# Mutations in a nanobody designed against a UPF0033 protein

The target was a bacterial UPF0033 domain-containing protein.

Target sequence: MTSLREKQPGQSVDIRGKICPYTLIDTRDSLKGLSRGQVLEVTCDYEPAAKNTIPNFCQKKGYPIEIIQEGDSLWKILIEKAD

Starting nanobody, numbered sequentially along the chain: QVQLVESGGGLVQPGGSLRLSCAASGFEDEYIVFFEEGWFRQAPGQGLEAVAAIFSYGGSTYYADSVKGRFTISRDNSKNTLYLQMNSLRAEDTAVYYCAALEYYYSEDYEFEAYWGQGTLVTVSS

Structure prediction before any mutation:
Amino acid sequence: MTSLREKQPGQSVDIRGKICPYTLIDTRDSLKGLSRGQVLEVTCDYEPAAKNTIPNFCQKKGYPIEIIQEGDSLWKILIEKAD
Amino acid sequence: QVQLVESGGGLVQPGGSLRLSCAASGFEDEYIVFFEEGWFRQAPGQGLEAVAAIFSYGGSTYYADSVKGRFTISRDNSKNTLYLQMNSLRAEDTAVYYCAALEYYYSEDYEFEAYWGQGTLVTVSS
Repeated sequence: MTSLREKQPGQSVDIRGKICPYTLIDTRDSLKGLSRGQVLEVTCDYEPAAKNTIPNFCQKKGYPIEIIQEGDSLWKILIEKAD
Repeated sequence: QVQLVESGGGLVQPGGSLRLSCAASGFEDEYIVFFEEGWFRQAPGQGLEAVAAIFSYGGSTYYADSVKGRFTISRDNSKNTLYLQMNSLRAEDTAVYYCAALEYYYSEDYEFEAYWGQGTLVTVSS
């Protein structure tokens, strides 16, 4: 099984400095622009979005997700559009 | 039909305190899971700044660095009301403050909606 880290992202979005609701809105809108199988890279500094909001959305949609913490308040989130 | 109504803004001197409220109404519990609520602010001539947030199931909180230790976000679930306690106010806290809520729907599309209040003005001035 290939890690999402090994795929070139189809798009990247930087949501640092954002909280509810724009963390999820921006992520969802960016995913709508992708084709099935493409990966979105999200740069996030808002812990509830990285640990709860975005993963819960991905679980409900059936999108594979990997969350990489790169600092105390910095996450890289990789999401595969599966539909 | 969902409404968020802010209140509690006003004029206060530096070092003072205010408590903002955001009353929520119009929800139908059967299809809605409430994931995140927060406060934003916009000072004159500035962009929108994220201030604080609370995650309804986990109780996790977030604060912008500029307000840590001075502001406290909380919720009264019996009143479905979100609060922002603002202490040790400074002139740079002057802004219109907005509450927002993100609701996730139990539906086949797994959609969500974001709701905004109309804003309440906080002025910190001598």

Every structure and outcome here reflects a computed view of the interface, not a laboratory measurement.

Candidate 1. E108P placed proline in CDR3 of the starting design, the first template, which had no reliable pose from which to read contacts. The predicted effect was that binding became neither stronger nor weaker. The pose remained uncertain, and the template was kept.

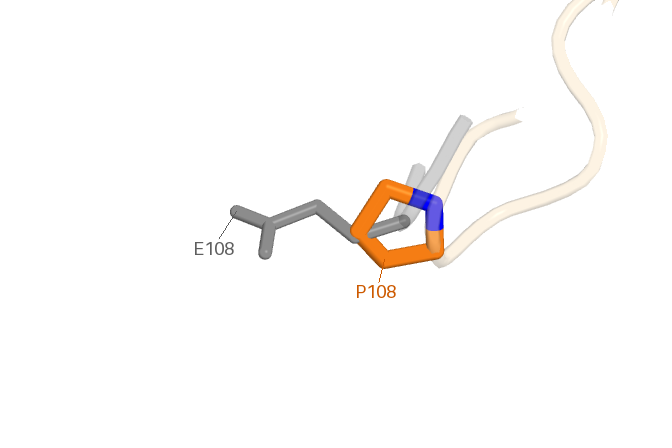
E108P, with the old binder overlaid on the new pose, the old side chain gray and the new orange; target residues, blue in close-ups, are too distant to appear. The close-ups each come from a single predicted structure, whose polar contacts are dashed; only those that persist from model to model count as bonds in the text.

Candidate 2. E36V in CDR1, F55V in CDR2 and Y104R in CDR3 replaced residues whose contacts were likewise unknown. Bearing these mutations, the binder was predicted to bind less strongly. It still lacked a settled pose, so the loss had no structural explanation, and all three were discarded.

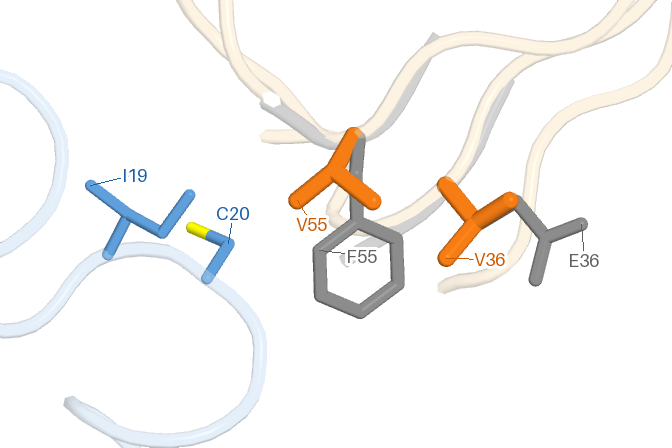
E36V and F55V near target I19 and C20, with the old binder overlaid on the new pose.

Candidate 3. Y62L exchanged a CDR2 tyrosine, as yet without assignable partners, for leucine. Calculations indicated that this disfavored complex formation, and it was dropped. The ring or its hydroxyl may have been useful, but neither design was placed reliably enough to show how.

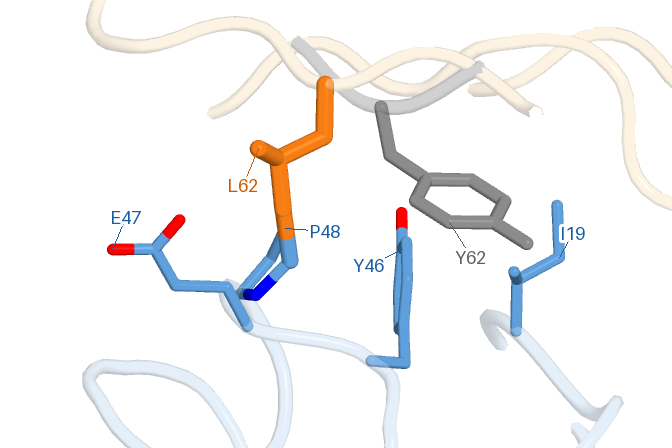
Y62L with target I19, Y46, E47 and P48.

Candidate 4. Y57R in CDR2 and Y104F in CDR3 replaced two more tyrosines with undefined contacts. The predicted effect was stronger binding, and this candidate became the template. A defined pose emerged, in which binder F104 lay against target L24 and F57 while binder R57 had no consistent partner. Losing a hydroxyl plausibly suited that nonpolar patch, although neither mutation was tested alone.

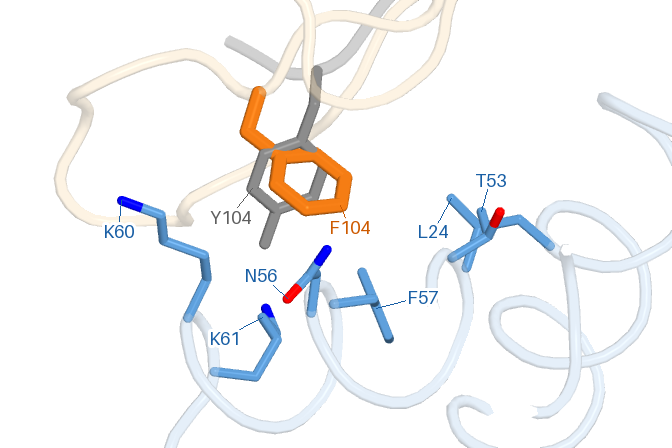
Y104F with target L24, T53, N56, F57, K60 and K61.

Candidate 5. F55L shrank a CDR2 side chain that rested on target P48 and N52. With this mutation, the binder was expected to bind more strongly, and it was carried forward. Leucine kept both partners, while binder F104 lost contact with target F57. The smaller hydrophobic group may have fitted this stretch of helix more comfortably, but the contacts alone did not explain the gain.

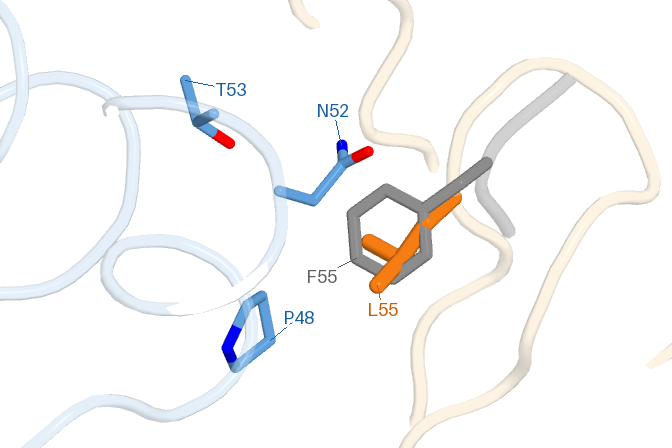
F55L with target P48, N52 and T53.

Candidate 6. V33E introduced an acid at a CDR1 position that made no lasting contact with the target. Calculations indicated that it was about neutral toward complex formation, so the template stood. The glutamate formed a salt bridge with target K60. Such pairs often barely repay the cost of removing water from their charges, which may have been the case here.

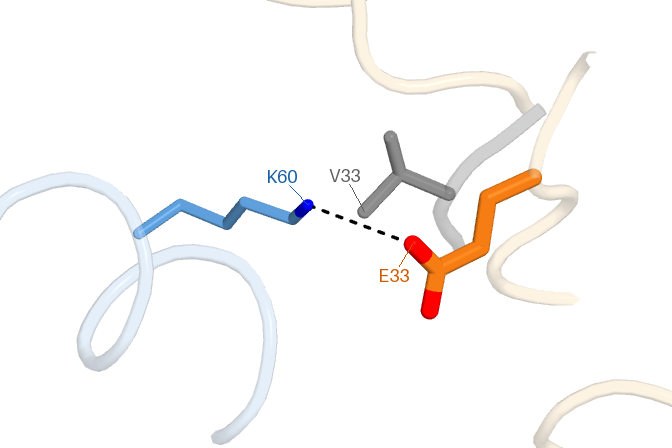
V33E with target K60.

Candidate 7. Y31N replaced a CDR1 tyrosine that had no regular target partner with a smaller amide. The expected effect was little change in binding, and the mutation was set aside. Asparagine found no partner either, consistent with a position outside the interface.

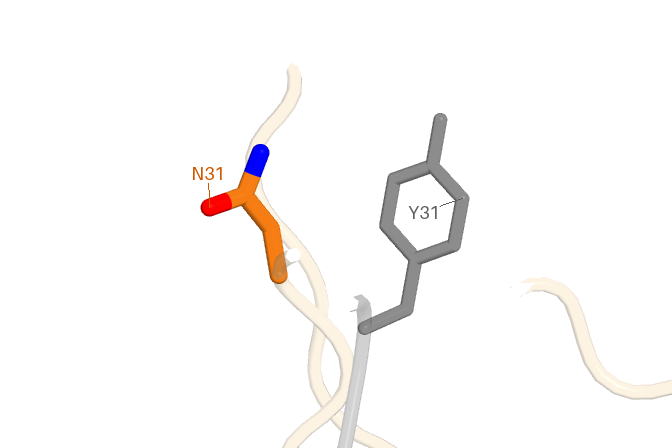
Y31N, with no target residue near enough to draw.

Candidate 8. F112R replaced a CDR3 ring that nestled against target L24, I25 and R28. Bearing arginine, the binder was predicted to bind less strongly, and the template was retained. The pose became uncertain. A positive charge was probably a poor match for two aliphatic side chains and another arginine.

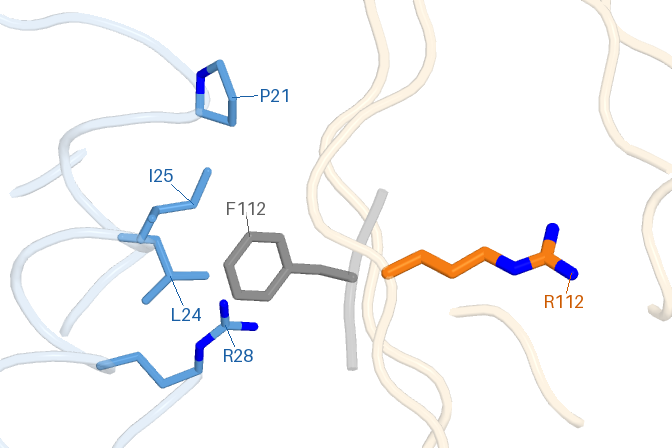
F112R with target P21, L24, I25 and R28.

Candidate 9. S56G and Y62G in CDR2 were combined with F112L in CDR3. In the template, the serine hydrogen-bonded to target N52, the tyrosine covered target Y46, E47 and P48, and the phenylalanine met target L24, I25 and R28. Calculations indicated that the combination strongly disfavored complex formation, and it was rejected. No dependable pose remained. Stripping two contacting side chains and shrinking a third probably removed too much support, and the glycines may have loosened CDR2, but the individual costs could not be separated.

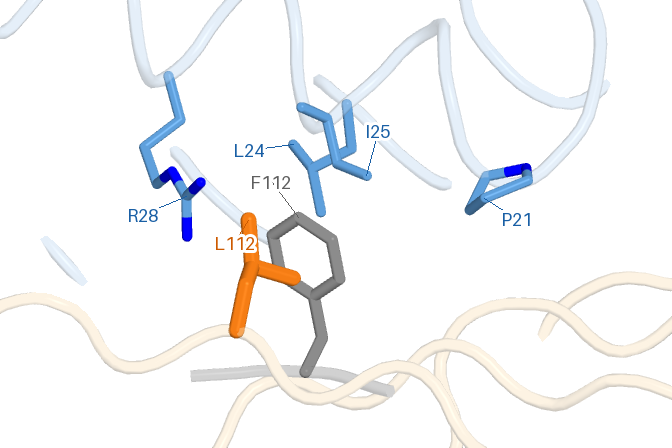
F112L with target P21, L24, I25 and R28.

Candidate 10. F35D replaced a CDR1 ring that only grazed target N52, and Y110M replaced a CDR3 ring lying against target F57 and K60. The computed net effect was that binding stayed about the same, and neither was adopted. Binder D35 made a backbone hydrogen bond with target N52, whereas binder M110 merely brushed target K60. Elsewhere, binder F104 regained target F57 and binder L102 left target C20. A gain in one loop may have offset a loss in the other.

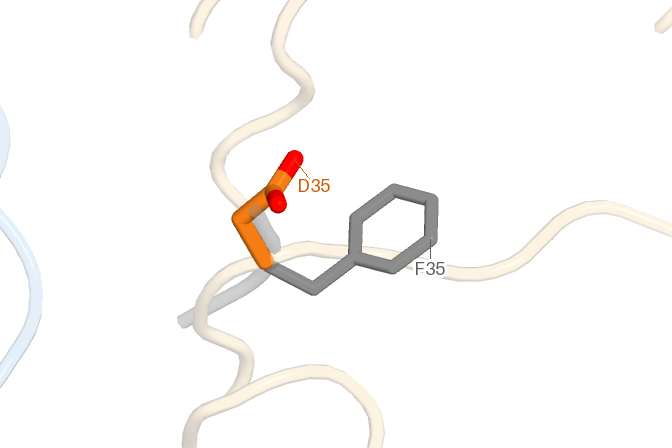
F35D, with no target residue near enough to draw.

Candidate 11. V33E and F35D returned, together with E111D in CDR3. The valine had no stable partner, the phenylalanine skimmed target N52, and the glutamate formed a salt bridge with target R28. Carrying all three mutations, the binder was predicted to bind more strongly and became the template. Binder D35 hydrogen-bonded to target N52, T53 and N56, with a backbone bond to N52 and close packing against N56. Binder D111 preserved the salt bridge, and binder E33 remained unengaged. In CDR2, S56 and R57 gained backbone hydrogen bonds to target N52, against which the arginine also settled. A compact carboxylate plausibly suited this cluster of amide and hydroxyl donors, though the gain belonged to the set as a whole.

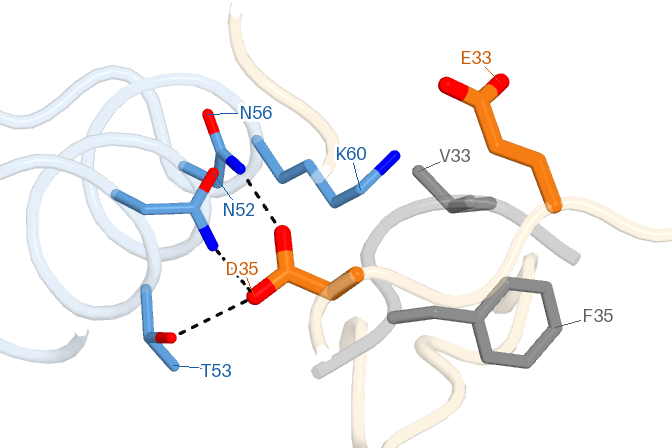
F35D and V33E with target N52, T53, N56 and K60.

Candidate 12. E103V removed a CDR3 charge that had no persistent target contact. Calculations indicated that it favored complex formation, and it entered the template. Valine did not engage the target either, but CDR1 contacts shifted. Binder E33 formed a salt bridge with target K60, binder D35 moved its packing from target N56 to T53, and binder E36 lost a hydrogen bond to that threonine. The benefit was presumably indirect, perhaps through loop shape or reduced repulsion among the binder's many acids.

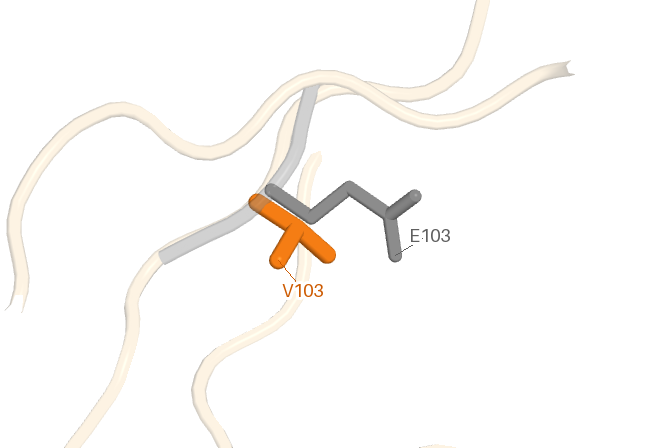
E103V, with no target residue near enough to draw.

Candidate 13. G58D added an acidic side chain at a CDR2 position that did not steadily touch the target. The predicted effect was neither stronger nor weaker binding, so glycine stayed. The aspartate found no partner, which may explain the indifference, although neighboring R57 came to rest against target N56.

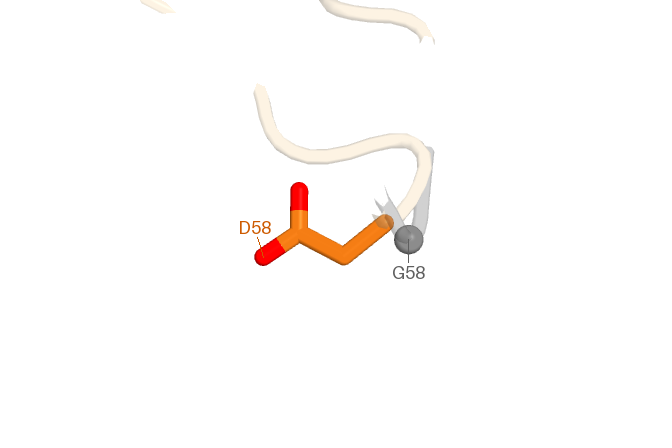
G58D, with no target residue near enough to draw.

Candidate 14. Y31N and E108P were revisited alongside Y110F. Of the old residues, only Y110 consistently met the target, at K60. Bearing these mutations, the binder was expected to bind more strongly, and all three joined the template. Binder F110 lay against target F57, K60 and K61, while binder N31 and P108 stayed unengaged. Binder Y106 gained packing and a hydrogen bond with target K60, and binder D111 recovered a salt bridge with target R28 that had lapsed, but binder F104 lost target L24. Phenylalanine plausibly suited a surface made of an aromatic ring and the hydrocarbon stems of lysines. The other two mutations had been neutral on earlier templates, but Y110F was never isolated and could not take sole credit.

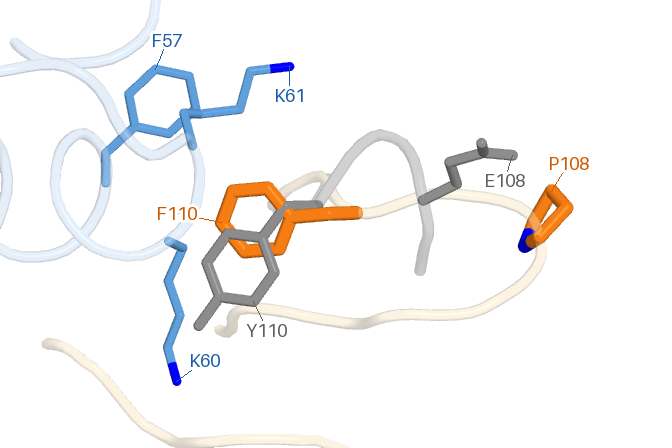
Y110F and E108P with target F57, K60 and K61.

Candidate 15. D35Y put a bulky ring in place of the CDR1 aspartate that hydrogen-bonded to target N52, T53 and N56. Calculations indicated that it greatly disfavored complex formation, and the aspartate was kept. Tyrosine leaned on target N56 and K60 but made none of those bonds. Binder S56 and R57 also lost their backbone bonds to target N52, and the serine lost its bond to target N56. New packing, including binder E36 against target Y46, apparently could not replace a polar network spanning two loops.

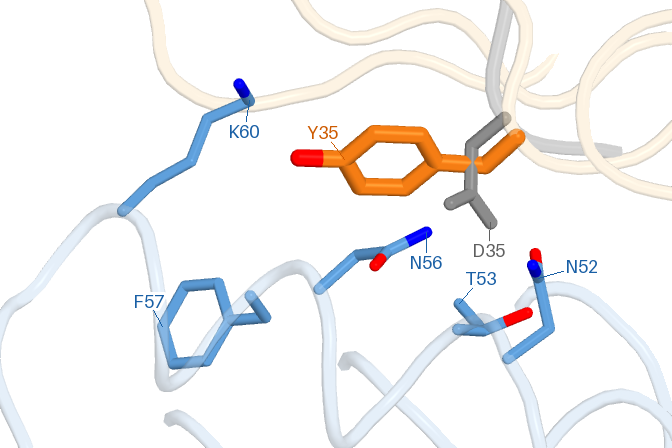
D35Y with target N52, T53, N56, F57 and K60.

Candidate 16. F112D put an acid in place of the CDR3 ring that now contacted target L24, I25, R28 and F57. The predicted effect was much weaker binding, and the template stood. Aspartate retained only target L24 and formed a salt bridge with target K60, which binder E33 relinquished. Binder D35 lost its hold on target T53. New contacts elsewhere, including a hydrogen bond from binder R57 to target Q59, did not compensate. Since both charges had fared poorly at this position, loss of nonpolar packing was the probable common cause.

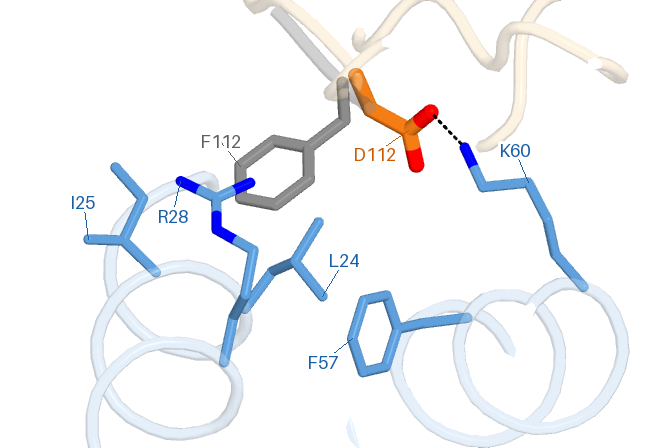
F112D with target L24, I25, R28, F57 and K60.

The best design overall was candidate 14, which carried Y31N, V33E, F35D, F55L, Y57R, E103V, Y104F, E108P, Y110F and E111D. It was predicted to bind far better than the starting design, through a confidently modelled interface.

Final sequence: QVQLVESGGGLVQPGGSLRLSCAASGFEDENIEFDEEGWFRQAPGQGLEAVAAILSRGGSTYYADSVKGRFTISRDNSKNTLYLQMNSLRAEDTAVYYCAALVFYYSPDFDFEAYWGQGTLVTVSS

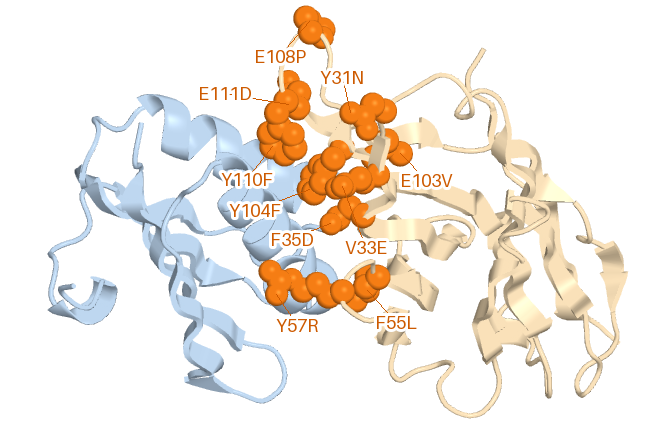
The final complex, with the target pale blue, the binder pale orange and side chains that differ from the start shown as orange spheres.

The predictions favored a binder that met the target's polar N52, T53 and N56 with hydrogen bonds, supplied by a short acid at binder position 35 and by S56 and R57 in CDR2. Around this center they favored nonpolar packing: phenylalanine at binder 112 against target L24, I25, R28 and F57, tyrosine at 62 across target Y46 to P48, and leucine at 55 beside target P48. Phenylalanines at binder 104 and 110, each introduced with other mutations, converged on target F57, while framework F40 and L48 covered target I19. Acids at binder 33 and 111 paired with target K60 and R28, although an added salt bridge did not by itself ensure a predicted gain. Away from direct contact, valine was preferred to glutamate at binder 103. The predictions argued against either charge at binder 112, removal of the ring at 62, and a bulky aromatic in place of the aspartate at 35.